The target is the biotin carboxyl carrier protein of acetyl-CoA carboxylase, from the Terrabacteria group, and the sequence shown may be only one domain of it. It carries the biotin that the enzyme uses in the first committed step of fatty acid synthesis.

Target sequence: VCPPAASQEDAPTAPAAVSGTWVKAPLVGTYYAAPSPESEPFVTVGKRVKKGDVLMIIESMKLMNEVLCEQEGTVAEILVQNGDAVEFDQPILRIE

The binder is a helical minibinder of 83 residues.

Starting binder sequence: SLEARRERKKEEVEQNIAYNLKQGKVKNVKKILRFFKKVYPDDKEAFRKALEDIIEFLEREGLAEEYPEAVEAIREEIEELEQ

A model of the two together, with the target as the first chain:
């Protein structure tokens, strides 16, 4: 027997834990998805990530600033493309 | 305008310093300051004022207390301007 109060028909998924977290740009700069233009991207939509994995690089002031994953999960969407300018606190990708 | 460009660049420098300090990369502060100096190629007074503004930013954010080395690096740049 499925009690109706335990499951919403729109969302039969897991209990009400946080369903996603936005990773936002920590500084103004240029977004890079990979460590070099010849390399595979750090992450793509659907990839599982763990705490400490590099998610992206934001280049600013001649410094390549690695942004690390703070919460494990699966990358649900990425809002920017390689070479895009980003602003402080701009949402870049979502982990669920 | 020139003043608007300098202000925007100063804000970028502030954000860069704060992020690198929180990552434990205090040495990068000097690299950031070297880049920032290029915004003021012949205006020593404006650069000194901008450096003082950055110190005030770090104090407001509580970073000056946590990372006094960053403030010292900025003050060294100001001292060098006097020579």
């Amino acid at each position: 027997v499925c009690p109706p109060a335990a499951s919403q028909e729109d969302a039969p998924t897991a209990p009400a834990a946080v369903s996603g977290t936005w990773v936002k740009a920590p500084l103004v700069g240029t977004y890079y998805a990979a460590p070099s233009p010849e390399s595979e991207p750090f992450v793509t939509v659907g990839k599982r990530v763990k705490k400490g994995d590099v998610l992206m690089i934001i280049e600013s002031m001649k410094l390549m600033n690695e942004v690390l994953c703070e919460q494990e999960g699966t990358v649900a969407e990425i809002l920017v493309q390689n070479g895009d300018a980003v602003e402080f606190d701009q949402p870049i990708l979502r982990i669920e | 305008s020139l003043e608007a460009r300098r202000e925007r660049k100063k804000e970028e420098v502030e954000q860069n310093i704060a992020y690198n300090l929180k990552q434990g990369k205090v040495k990068n502060v000097k690299k950031i300051l070297r880049f920032f100096k290029k915004v003021y190629p012949d205006d020593k007074e404006a650069f000194r004022k901008a450096l003082e503004d950055i110190i005030e930013f770090l104090e407001r954010e509580g970073l000056a207390e946590e990372y006094p080395e960053a403030v010292e690096a900025i003050r060294e740049e100001i001292e060098e301007l006097e020579q």

The site considered here is a patch of the target made of strand residues S60, L63, N65, E66 and V67 and loop residues P26, L27, V28, M61, K62 and F88. It is mostly greasy, with some polar groups and one positive charge, K62. Nothing here was measured in a laboratory: structures are computed, and each effect is called from the interface score of a structure prediction model. The starting design has no pose the model trusts, so its contacts cannot be described.

### Variant 1: K9A + F35Y + V39E

The mutations K9A and V39E, on helices 1 and 2, join F35Y on helix 2. Together they are predicted to be tolerated, with no real change, so the starting design remains the current lead. In the variant, Y35 lies against the target's M61 and K62, A9 only grazes M61, and E39 has no lasting contact. One new tyrosine contact is apparently not enough to lift this set.

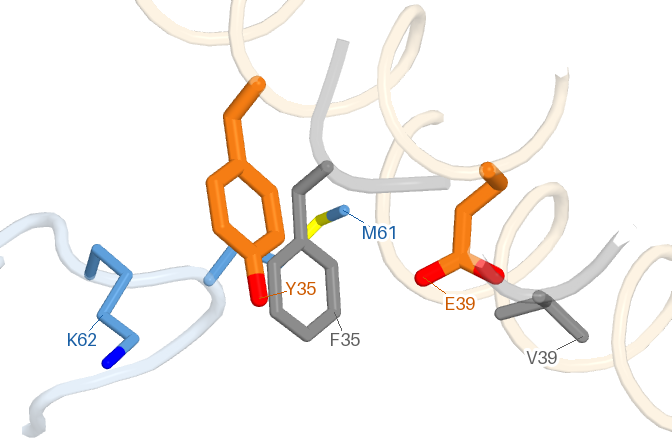
F35Y + V39E, with the old side chains in gray, the new ones in orange and the target's M61 and K62 in blue. These views use one predicted model apiece and draw its polar contacts as dashes; the description keeps to bonds found in a majority of the models.

### Variant 2: E12N + N16R + I32M

Here E12N and N16R change helix 1, and I32M changes helix 2. The variant ranks lower than the current lead, which is kept. Neither design has a reliable pose, so the contacts offer no explanation.

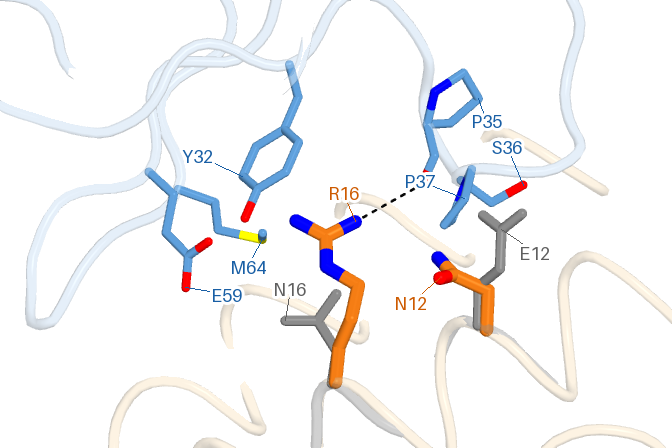
E12N + N16R, with the old binder laid onto the new pose, near the target's Y32, P35, S36, P37, E59 and M64.

### Variant 3: Q15L + F35Y + E61H

F35Y returns, now with Q15L on helix 1 and E61H on helix 3. This variant is superior by a wide margin and becomes the current lead, with a pose the model trusts. L15 rests on the target's F88, and Y35 again covers M61 and K62, while H61 has no steady contact. Exchanging polar glutamine for greasy leucine probably suits F88, though no variant tests Q15L alone.

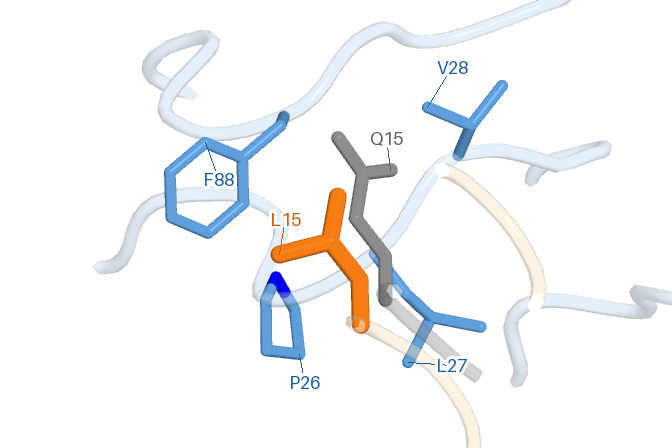
Q15L beside the target's P26, L27, V28 and F88.

### Variant 4: N28I + I32V

Both mutations are on helix 2, where N28 and I32 of the current lead each pack against the target's L63. The pair is expected to make a weaker binder, and the lead stands. I28 and V32 now only brush L63, although N16 gains a contact with L27. Valine is smaller than isoleucine, which may explain the thinner contact at 32; why I28 also loses its hold is not clear from the contacts.

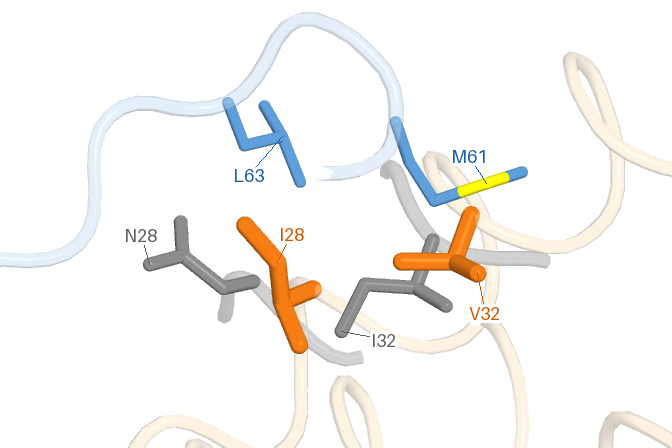
N28I + I32V near the target's M61 and L63.

### Variant 5: K9F + V13L + Y35R

K9F and V13L alter helix 1, and Y35R alters helix 2. The combination is predicted to be severely damaging and is not carried forward. In the current lead, V13 and Y35 pack on the target's M61, Y35 also covers K62, and K9 touches M61 lightly. The variant has no dependable pose. Arginine at 35 would bring a positive charge towards the positive K62, a likely but unisolated problem.

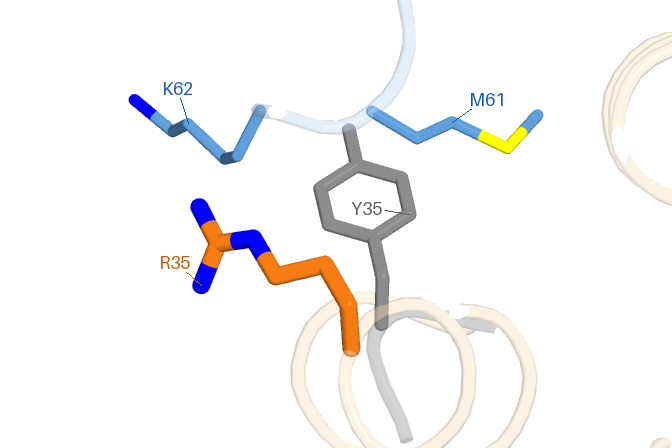
Y35R laid onto the earlier design's pose, near the target's M61 and K62.

### Variant 6: A4E + N20I + R75K

A4E and N20I fall on helix 1, R75K on helix 4. By the score this variant is far inferior, and the current lead is unchanged. A4 and R75 had no steady contact with the target, but N20 hydrogen-bonds to its N65. Isoleucine's side chain cannot form that bond, a plausible part of why the trusted pose disappears.

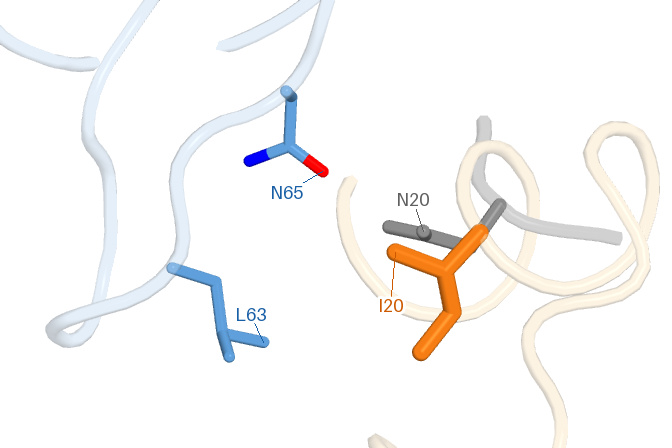
N20I near the target's L63 and N65.

### Variant 7: K9Y + E12D + L15P

All three mutations sit on helix 1. Binding is predicted to weaken greatly, so the current lead is retained. Before the change, K9 grazes the target's M61, E12 packs on V28 and L15 packs on F88; afterwards no pose is reliable. Proline disrupts helices, so L15P may well disturb the whole contact face.

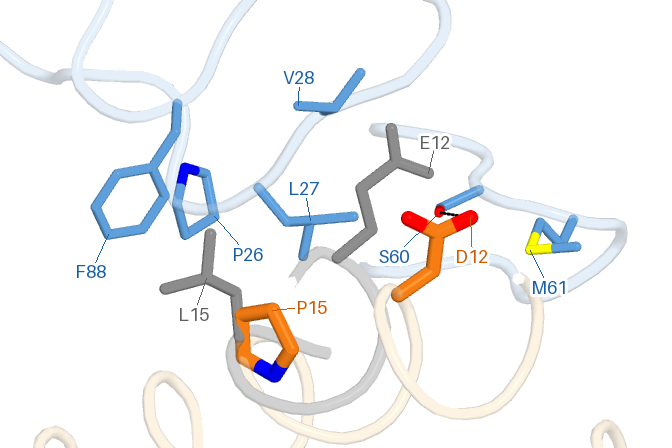
E12D + L15P near the target's P26, L27, V28, S60, M61 and F88.

### Variant 8: N16R + N28M

N16R is on helix 1 and N28M on helix 2. The pair ranks far lower than the current lead, which holds its place. It puts at risk N16's hydrogen bond to the target's S60 and N28's packing on L63, and the model finds no convincing pose. Arginine is much bulkier than asparagine and charged, so it may not fit where N16 sat.

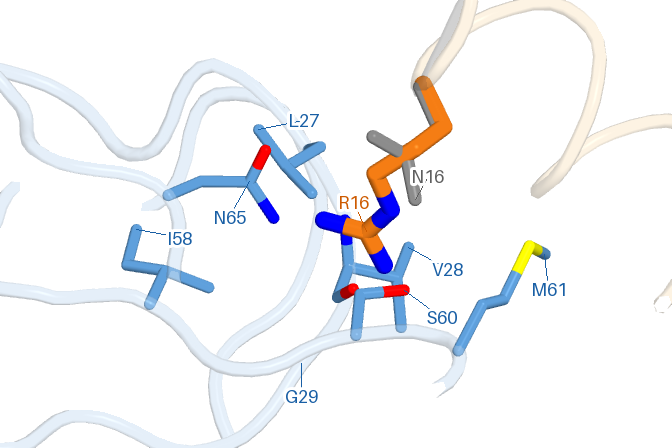
N16R laid onto the earlier design's pose, near the target's L27, V28, G29, I58, S60, M61 and N65.

### Variant 9: E3A + V13A

Both mutations trim side chains on helix 1. The variant is predicted to strengthen binding and becomes the current lead. Residue 3 has no steady contact either way, and A13 still packs on the target's M61. Nearby, E12 gains packing on M61 and hydrogen bonds to S60 and to the backbone of M61. The smaller alanine at 13 may give E12 room to settle, though the two mutations are not separated.

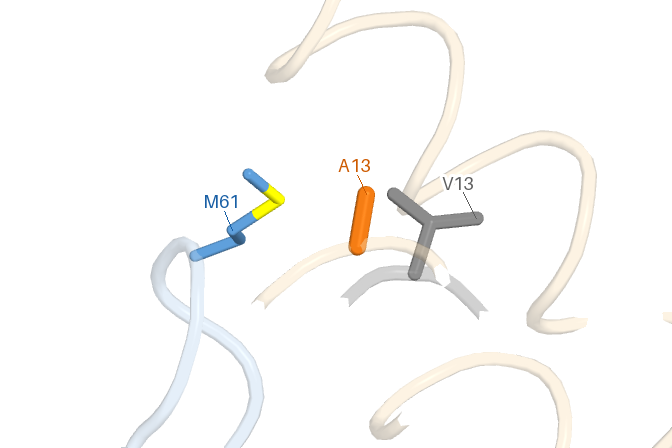
V13A beside the target's M61.

### Variant 10: K27E + V39E + I74V

K27E and V39E are on helix 2, and I74V is on helix 4. Together they are predicted to be advantageous, and the variant takes over as the current lead. None of the three positions steadily touches the target, before or after, and E12 even loses its hydrogen bond to the backbone of M61. The contacts therefore do not account for the gain.

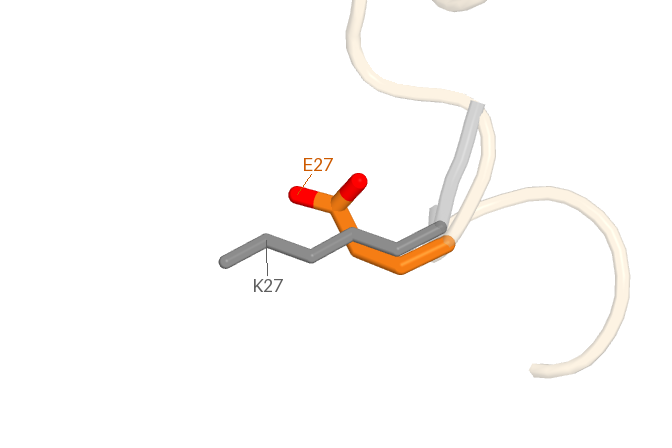
K27E, with no target residue close enough to be drawn.

### Variant 11: E12R + F36V

E12R changes helix 1 and F36V helix 2. The variant is inferior by the score, so the current lead stays. R12 keeps its packing on the target's V28 but loses M61 and the hydrogen bond to S60, while V36 still packs on M61. L15 also loses L27, and N16 loses its packing on S60 and its bond to N65. Reversing the charge at 12 probably costs the S60 interaction.

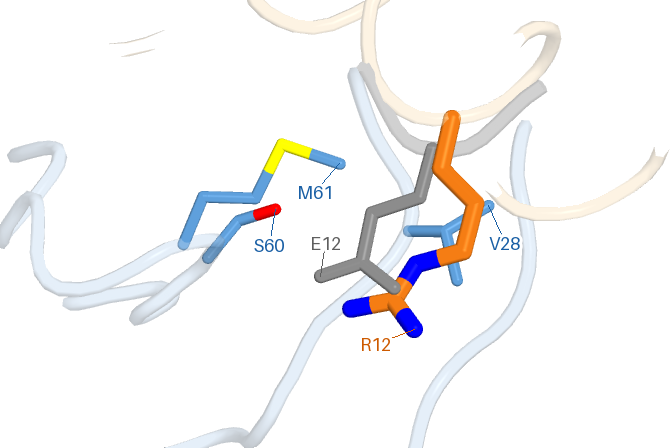
E12R near the target's V28, S60 and M61.

### Variant 12: N28I + Y35I

On helix 2, isoleucine replaces both N28 and Y35. This is expected to be a much weaker binder, and the current lead is kept. I28 loses the target's L63; I35 gains L63 and keeps M61 but gives up K62. K31 picks up L63, yet K9 loses M61, E12 its bond to S60, and L15 its packing on L27. Isoleucine lacks tyrosine's ring and hydroxyl, which may matter beside K62.

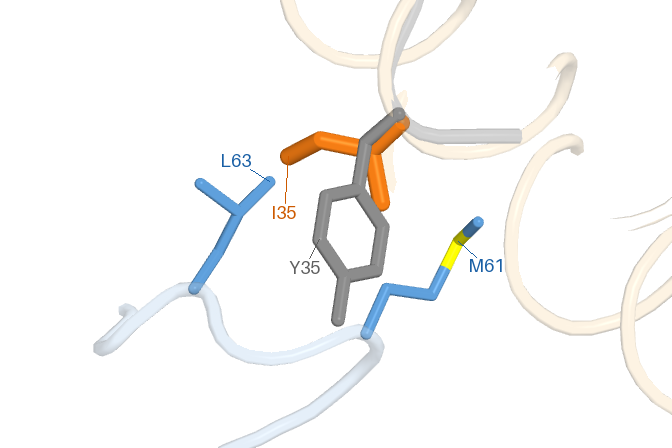
Y35I near the target's M61 and L63, with the old binder laid onto the new pose.

### Variant 13: E12R + Y19F + Y35Q

This set joins E12R and Y19F on helix 1 with Y35Q on helix 2. It is predicted to be highly damaging, leaving the current lead in place. F19 still packs on the target's P26, L27 and N65, and adds V67, but its hydrogen bond to the backbone of E66 is gone: phenylalanine has no hydroxyl. Q35 keeps M61 and K62. R12 again loses M61 and S60, K9 loses M61, and N16 loses S60.

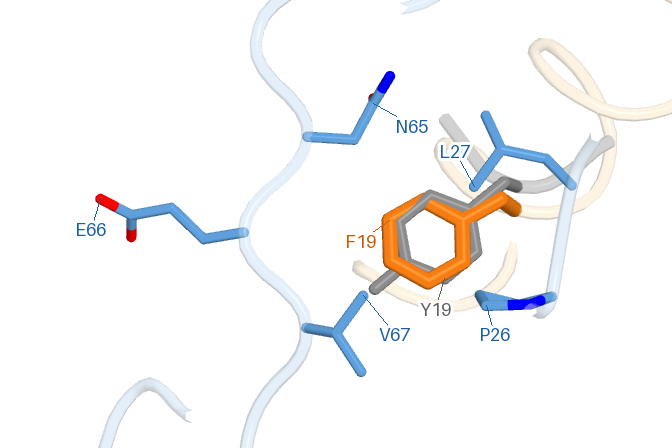
Y19F near the target's P26, L27, N65, E66 and V67.

### Variant 14: Y19L + F36H

Y19L is on helix 1 and F36H on helix 2. The variant ranks far below the current lead, which is retained. L19 keeps the target's P26, L27 and N65 but, having no polar group in its side chain, cannot bond to the backbone of E66. H36 merely skims M61, where F36 packed. K9 and E12 also let go of M61, and E12 loses S60.

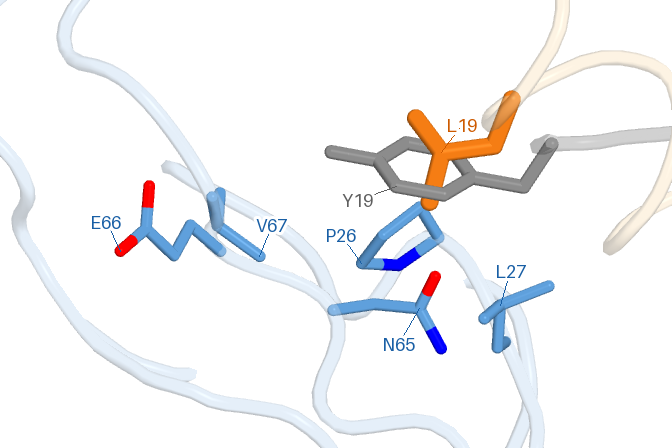
Y19L near the target's P26, L27, N65, E66 and V67.

### Variant 15: E12G + L15W + I32Q

E12G and L15W alter helix 1, I32Q helix 2. Predicted binding falls sharply, and the current lead remains. At stake are E12's contacts with the target's V28, M61 and S60, L15's packing on L27 and F88, and I32's on L63. No trustworthy pose survives. Glycine has no side chain to replace what E12 does, though any of the three could contribute.

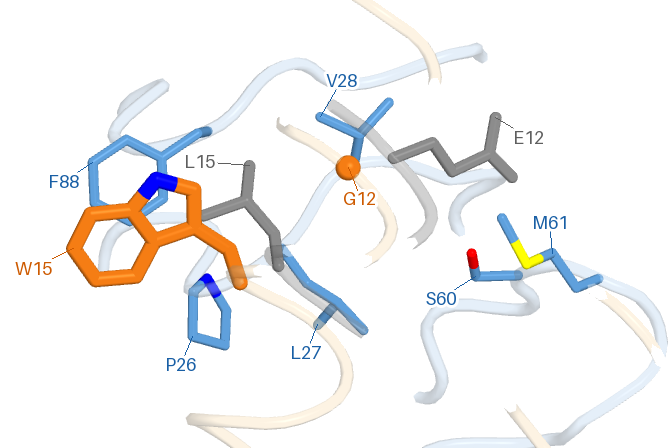
E12G + L15W near the target's P26, L27, V28, S60, M61 and F88.

### Variant 16: N16M + Y19E

Two neighboring turns of helix 1 change here. The pair is far inferior by the score, so the current lead is unchanged. N16 packs on the target's L27 and S60 and hydrogen-bonds to S60 and N65; Y19 packs on P26, L27 and N65 and bonds to the backbone of E66. With both replaced, the pose is lost. Methionine is a poor substitute for asparagine's hydrogen bonding, a likely factor.

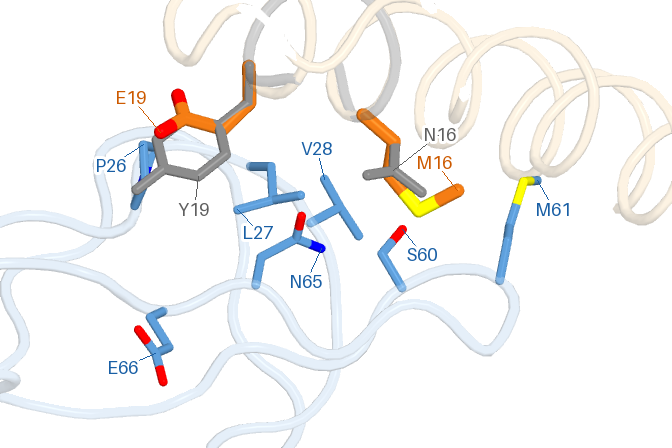
N16M + Y19E laid onto the earlier design's pose, near the target's P26, L27, V28, S60, M61, N65 and E66.

### Variant 17: E12K + L15T + Y19L

Three helix 1 contact residues change at once. The result is predicted to be strongly damaging, and the current lead is kept. E12, L15 and Y19 together reach the target's V28, M61, S60, L27, F88, P26, N65 and E66, and the variant has no credible pose. Threonine is smaller and more polar than leucine, so it probably covers L27 and F88 less well.

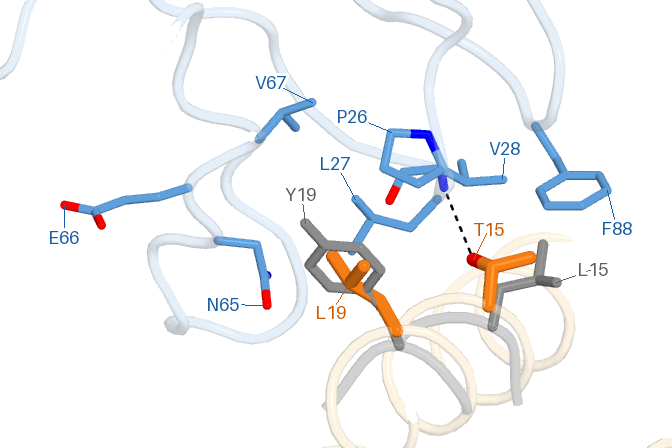
L15T + Y19L near the target's P26, L27, V28, N65, E66, V67 and F88.

### The final design and what the target wants

The best design is the lead set by variant 10, which ranks far higher than the start.

Final binder sequence: SLAARRERKKEEAELNIAYNLKQGKVENVKKILRYFKKEYPDDKEAFRKALEDIIEFLERHGLAEEYPEAVEAVREEIEELEQ

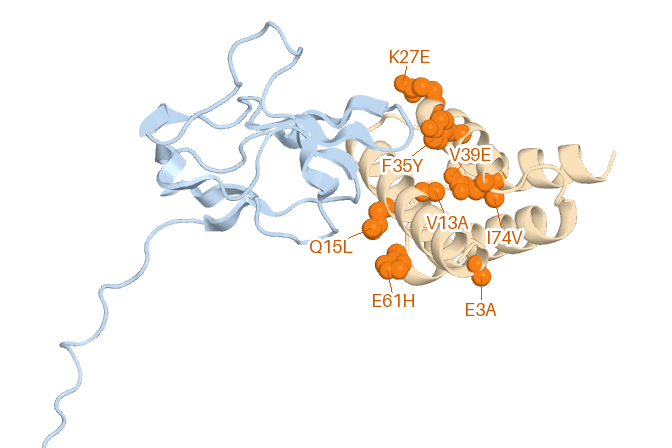
The whole final complex, with the target in pale blue, the binder in pale orange and the side chains that differ from the start as orange spheres.

The predictions favor a binder whose helix 1 carries most of the interface and whose helix 2 covers M61, K62 and L63. Every variant combined mutations, so these lessons are tendencies, not proofs.

On helix 1, position 15 wants a greasy, mid-sized leucine against L27 and F88; proline, tryptophan and threonine all appear in failed sets. Position 19 wants tyrosine, which pairs packing on P26 and L27 with a hydrogen bond to the backbone of E66; phenylalanine and leucine keep the packing but not the bond. Positions 16 and 20 favor asparagine, which bonds to S60 and N65 at 16 and to N65 at 20. Position 12 favors glutamate, near V28, S60 and M61, and every replacement tried there came in a lower-ranked set. A small alanine at 13 is compatible with this arrangement.

On helix 2, tyrosine at 35 suits M61 and K62, and arginine there is best avoided. Phenylalanine at 36 covers M61, and isoleucine at 32 packs on L63. Asparagine at 28 is also worth keeping: greasier replacements ranked lower even though L63 is greasy, for reasons the contacts do not show. Away from the interface, changes at 3, 27, 39, 61 and 74 are compatible with better-ranked designs, but their own contributions remain unknown.